The target is a PRC-barrel domain containing protein from an unclassified Jatrophihabitans, and the sequence used may be just one of its domains. The binder, a nanobody, started out at a site made of the target's N-terminus, two loop stretches and a nearby arginine. All structures and binding outcomes here were computed, and none was measured.

Target: MDAADLTCELIGRDVLDAAGQRLGRVDSLYRDFDTPDLAFAAVAMIRRGWRRLVFVPLAGATLGEASVMLRCGALLARRAPQVRPGCGLPVEREADLYRHYDIAYRPRERGAARLLTVGQGKHRR

Starting nanobody: QVQLQESGGGSVQPGGSLTLSCAASGYTFSLYTMGWFRQAPGKENEGVAAISNLGDITTYADSVKGRFTISRDNAKDTVYLRMNSLKPEDTAIYYCASAIIYTLRPENYHYWGQGTQVTVSS

Co-folded model of the target and the binder:
Amino acid sequence: MDAADLTCELIGRDVLDAAGQRLGRVDSLYRDFDTPDLAFAAVAMIRRGWRRLVFVPLAGATLGEASVMLRCGALLARRAPQVRPGCGLPVEREADLYRHYDIAYRPRERGAARLLTVGQGKHRR
Amino acid sequence: QVQLQESGGGSVQPGGSLTLSCAASGYTFSLYTMGWFRQAPGKENEGVAAISNLGDITTYADSVKGRFTISRDNAKDTVYLRMNSLKPEDTAIYYCASAIIYTLRPENYHYWGQGTQVTVSS
């Protein structure tokens, strides 16, 4: 199953942390430039009354029937870089995201983004 | 280019032991769940064991629990399957495979080895 097939399965799923606490729903999915596989999900959640997209790693995540359970805990995830819905992660914030999760980061030449959108759900108005 | 290469297959008498190895290259091994799968003639591919990317969680098929042990060495980019108390019904081609998510479902695995034959005969 390639990244496109897994993408269709993941978009819109409930996201649970490692202890089963609900974080939100998968809004969009990202791969690292150097691999065809998914690396992060942007999870839609409500923060202080507004919708935000919080980035979480997918390595080791478990699929349930209607959910995906992350390897990381909710506290770590809620402190990760976040953006407003409809915005991608700015390239200058990629290093902070990777460092937040202890993933090695190598910037691309000419300021190109390392995280590439693979799929996204429909945004609410 | 991702490559997975199994080794350690062979023939053994019932009750015997074998250890399979799978060497990975071409990707960052420590980001991937590794699984062992097997296919006997005329049967569907079945999940045997899975180990999480960091090695801290393992899952086994009921038919092999207590007899098989999956392990990994992220410094050597290698996953192992130690098989003890082998039975004739364990006869199959064994495949290693990689996935980003932690699963025993073969359809969720992106990269596959070529397979190694294990034969348990009386």

Numbering runs sequentially along each chain, not by an antibody scheme. Mutations are always in the nanobody, and each trial was compared with the template, the best design up to that point.

Trial 1 made I100Y in CDR3, where the isoleucine lay against the target's D37 and L58 and shared a backbone hydrogen bond with its G60. Predicted binding was far weaker. No reliable pose emerged, so the cause is uncertain, though the ring may have been too bulky in this setting.

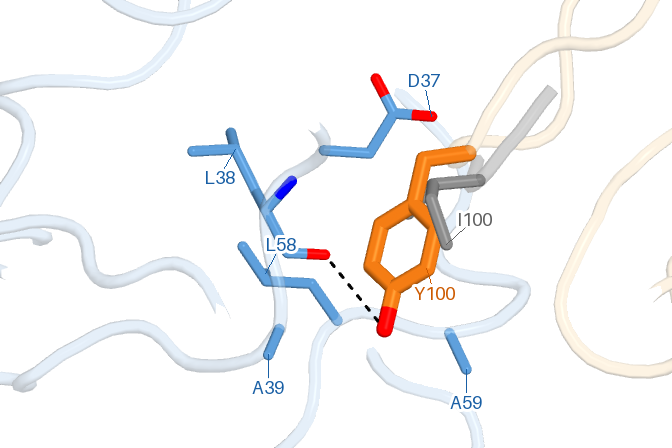
I100Y near target D37, L58 and A59, with the old side chain in gray, the new one in orange and target residues in blue. Each close-up shows one of several predicted models, with close polar atoms joined by dashes; only those that persist from model to model count as bonds in the text.

Trial 2 combined D56W in CDR2 with H110V in CDR3. D56 had formed a salt bridge with target R71, and H110 a hydrogen bond to the backbone of target M1. The pair ranked far lower and could not be placed with confidence. Neither new side chain can make the old polar interaction, but their effects could not be separated.

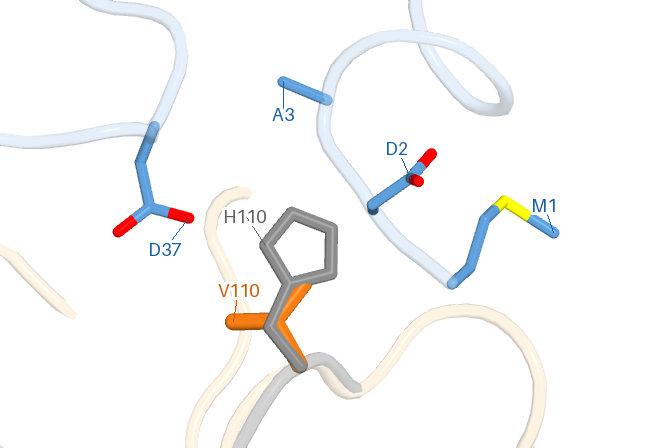
H110V near target M1 and D37, with the variant laid onto the template's pose.

In trial 3, N108L replaced a CDR3 asparagine that only grazed target M1. The variant was expected to be a stronger binder and became the template. Leucine settled against M1, probably because its nonpolar side chain suited methionine better than an amide did.

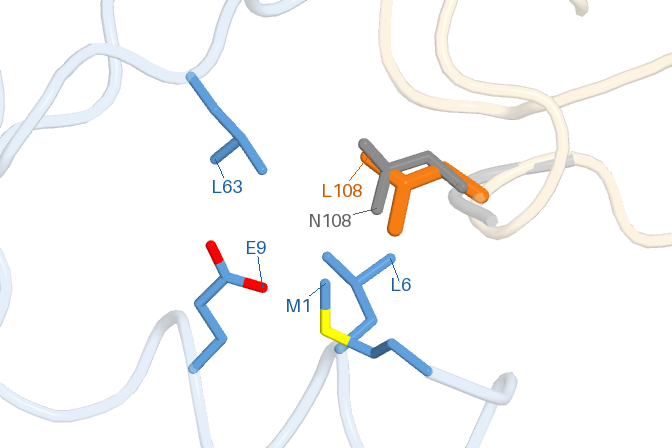
N108L with target M1, L6, E9 and L63.

Trial 4 made A99V and I101V in CDR3. A99 had no consistent target contact, while I101 rested on the target's L6, A61 and L63. This design ranked higher, and both mutations were kept. V99 brushed L6, and V101 held L6 and A61 but left L63. Nanobody L54 gained target R71, I100 gained A59, and Y102 shifted from G60 to T62. The loop may have seated better, though neither valine can be credited alone.

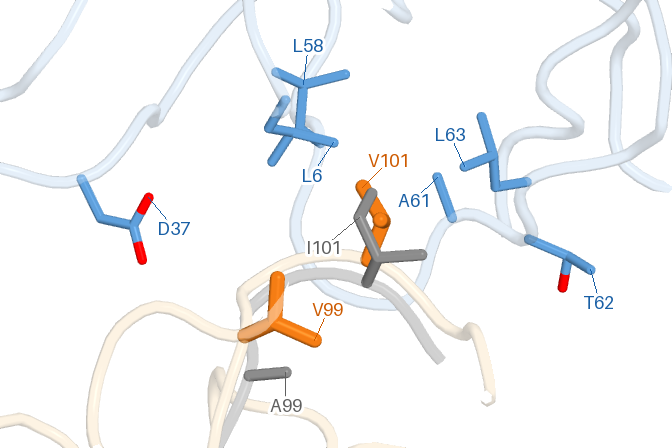
A99V and I101V with target L6, A61 and L63.

Trial 5 tested T103V, at a CDR3 threonine touching target L63. It was predicted to be neutral and was not kept. The similarly shaped valine touched L63 too, suggesting that the hydroxyl mattered little, while nanobody L108 lost contact with target A4.

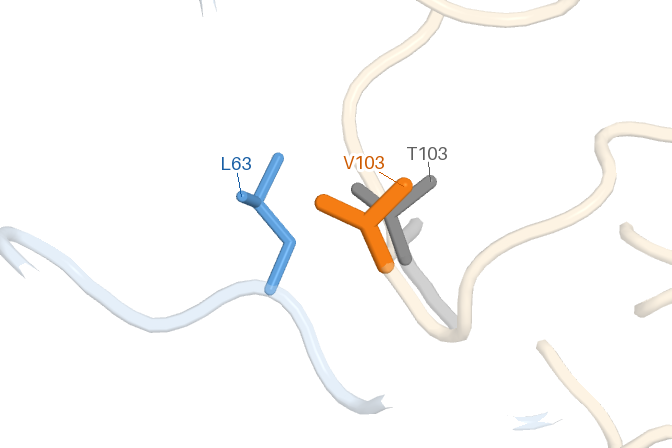
T103V beside target L63.

Trial 6 paired Y102F with L108E in CDR3. Y102 lay against target T62 and made backbone hydrogen bonds with A61 and L63, while L108 now sat on the target's A4 and E9. Predicted binding was much weaker, with no dependable pose. Repulsion between the new glutamate and E9 is plausible, but the lost tyrosine hydroxyl could also have mattered.

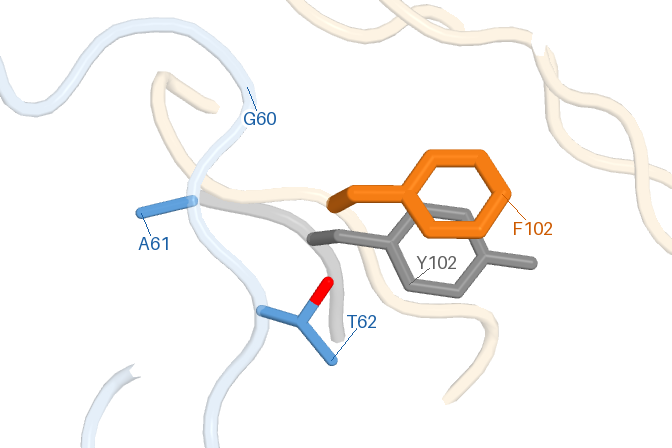
Y102F with target G60, A61 and T62.

In trial 7, L54F changed a CDR2 leucine resting on target R71, and L108Y changed the leucine on target A4 and E9. Together they were predicted to be strongly deleterious. F54 hardly reached R71, although nanobody N53 gained a hydrogen bond to it. Y108 contacted L6, E9 and L63 and hydrogen-bonded to E9. Meanwhile, nanobody V101 lost A61, T103 lost L63, and R105 lost its salt bridge with E9. One or both rings may have displaced useful contacts.

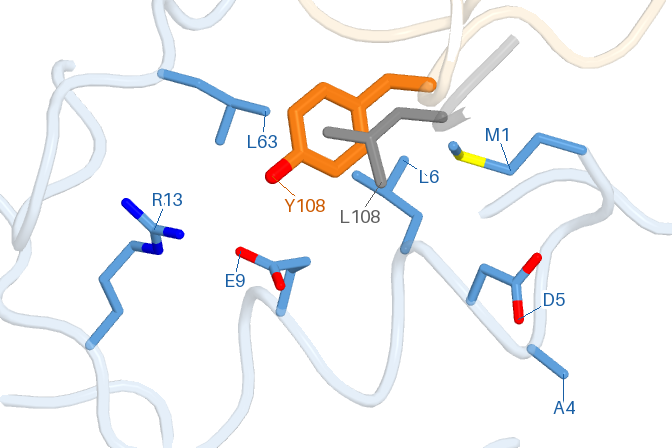
L108Y with target A4, L6, E9 and L63.

Trial 8 introduced H110K and Y111F in CDR3, where both old residues now only skimmed the target's P36 and D37, with Y111 also brushing T35. The result ranked higher and became the template. Both new side chains pressed against D37, nanobody L108 gained target L6, and Y32 stopped resting on D37. Lysine's positive charge may have suited the aspartate, but no salt bridge appeared and neither mutation was tested alone.

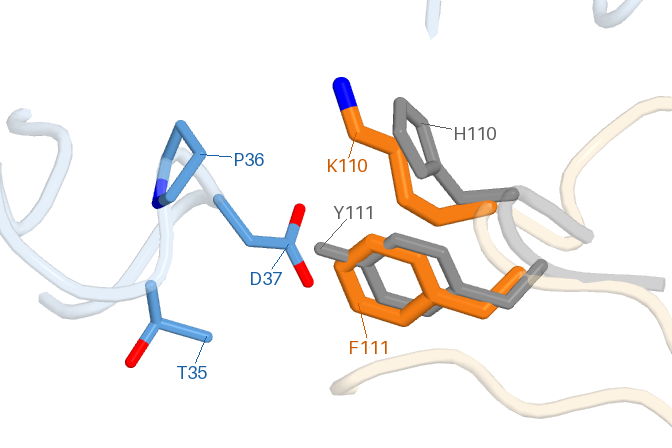
H110K and Y111F beside target T35, P36 and D37.

Trial 9 returned to I100Y, with the isoleucine now touching the target's L58 and A59. Predicted binding was essentially unchanged, and the template stayed. Tyrosine added D37 and L38, and nanobody Y27 and F111 reached target P36. However, K110 and F111 left D37, and L31 left A59, so gains and losses may have cancelled. The contrast with trial 1 suggests that the intervening mutations had made a ring tolerable here.

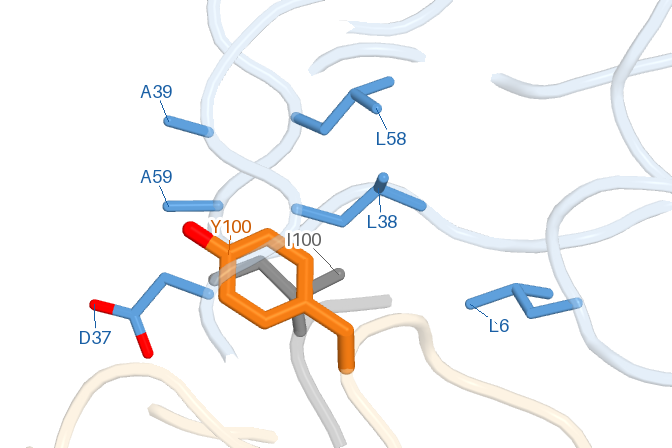
I100Y with target D37, L38, L58 and A59.

Trial 10 made E107W in CDR3, where glutamate touched target A4 and shared a backbone hydrogen bond with it. The variant ranked about level and was set aside. Tryptophan leaned on M1 instead, apparently an even trade near the target's N-terminus.

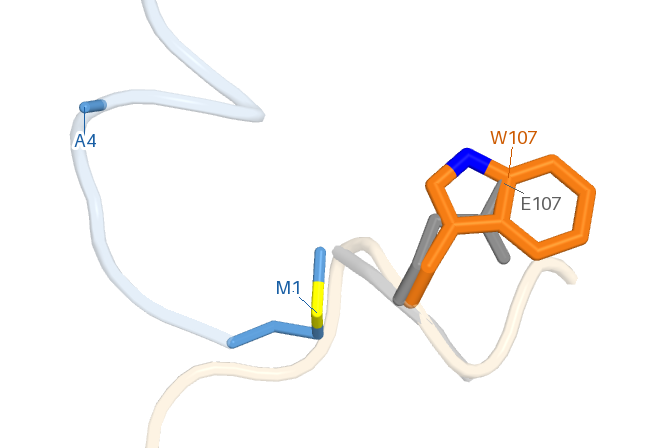
E107W with target M1 and A4.

In trial 11, L31V shortened a CDR1 leucine that met target A59. This was predicted to be neutral, so leucine stayed. Valine made only glancing contact with A59 and G60, while nanobody Y32 settled back against D37, perhaps compensating.

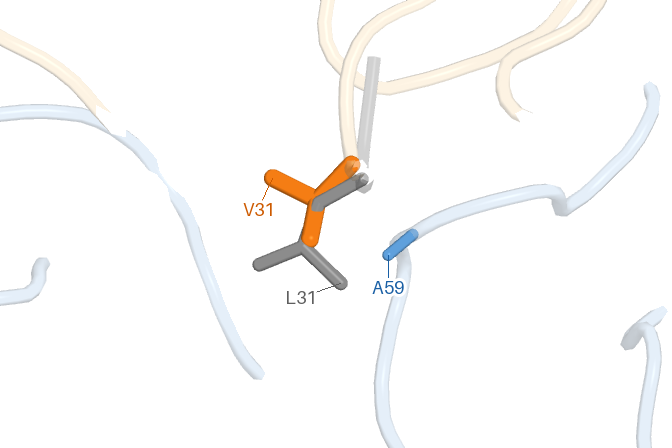
L31V beside target A59.

Trial 12 tried Y32L, at a CDR1 tyrosine hydrogen-bonded to target D37. The variant was expected to be a weaker binder and was dropped. Leucine held no lasting target contact. Nanobody I100 gained D37 and F111 gained P36, but these apparently could not replace the hydroxyl's bond to the aspartate.

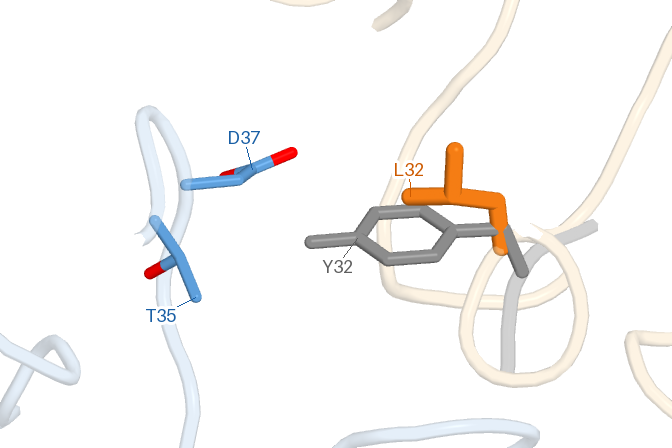
Y32L with target T35 and D37.

Trial 13 combined N53E in CDR2 with K110D in CDR3. N53 had hydrogen-bonded to target R71, and K110 lay against target D37. The design ranked far lower. E53 formed a salt bridge with R71 and touched G60, and F111 gained P36, but D110 put a negative charge right beside D37. That repulsion is the likeliest explanation, although E53 may have contributed.

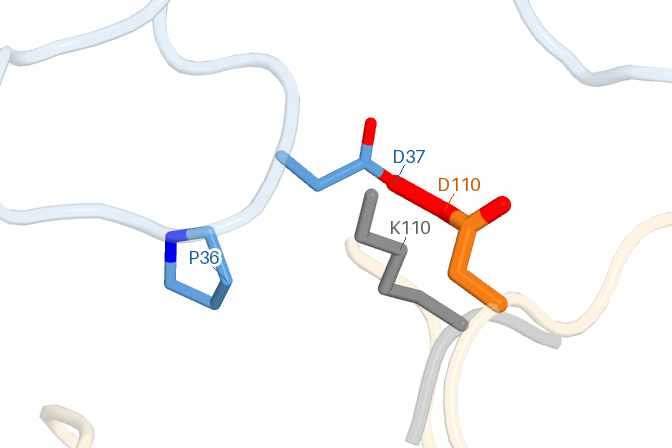
K110D beside target P36 and D37.

Trial 14 made I100F, replacing the isoleucine on the target's L58 and A59. It was predicted to be beneficial and became the template. Phenylalanine spanned D37, L38, L58 and A59. In CDR1, Y27 reached target P36, T28 hydrogen-bonded to D37, and L31 moved from A59 to D37, while in CDR3, L108 lost L6 and K110 lost D37. Tyrosine had reached the same residues on this template without benefit, so this partly nonpolar spot may prefer a ring with no hydroxyl to accommodate.

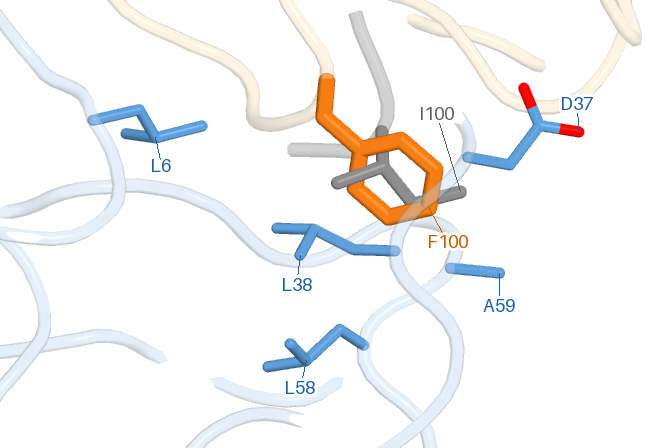
I100F with target D37, L38, L58 and A59.

Trial 15 tested D56W alone, at the aspartate salt-bridged to target R71. Predicted binding was weaker, and the mutation was discarded. Tryptophan lay against R71, but nanobody L54 lost its contact there. The ring seemed a poor substitute for the charge pair.

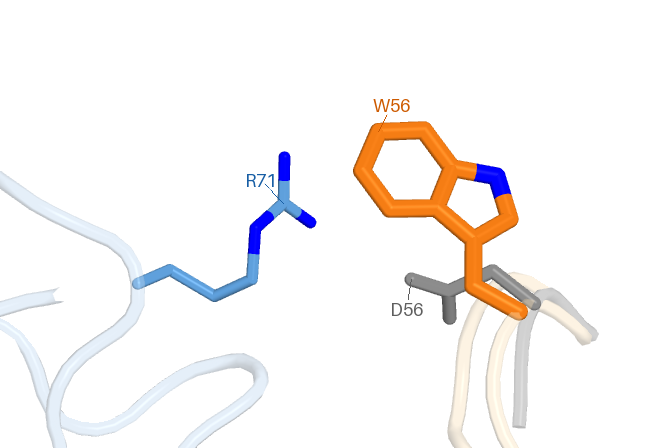
D56W beside target R71.

The best design came from trial 14 and carried A99V, I100F, I101V, N108L, H110K and Y111F. It ranked far higher than the starting nanobody, with a confidently predicted interface.

Final nanobody: QVQLQESGGGSVQPGGSLTLSCAASGYTFSLYTMGWFRQAPGKENEGVAAISNLGDITTYADSVKGRFTISRDNAKDTVYLRMNSLKPEDTAIYYCASVFVYTLRPELYKFWGQGTQVTVSS

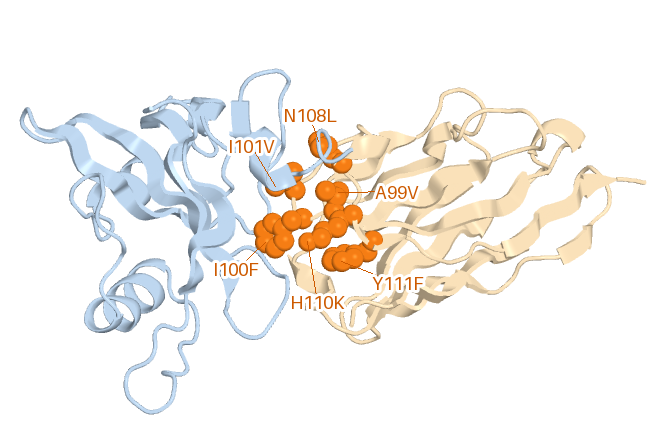
The final complex, with the target in pale blue, the nanobody in pale orange and side chains that differ from the start as orange spheres.

Against this target, the predictions favored a largely nonpolar CDR3 core: phenylalanine at 100 against the target's L38, L58 and A59, valine at 101 against L6 and A61, and leucine at 108 near A4 and E9. The backbone of nanobody Y102 anchored the loop to target A61 and L63. Around that core, they favored polar partners for the target's charges: hydrogen bond donors Y32 and T28 for D37, an acidic D56 supported by N53 and L54 for R71, and R105 for E9, despite its closeness to target R13. V99 was supported only together with V101, and K110 only with F111. Nanobody positions 31, 103 and 107 tolerated the substitutions tried.

The predictions argued against trading Y32 or D56 for hydrophobic side chains. Less directly, since the mutations came in pairs, they warned against acids at 108 or 110, close to the target's E9 and D37, and against bulky rings at 54 and 108 together.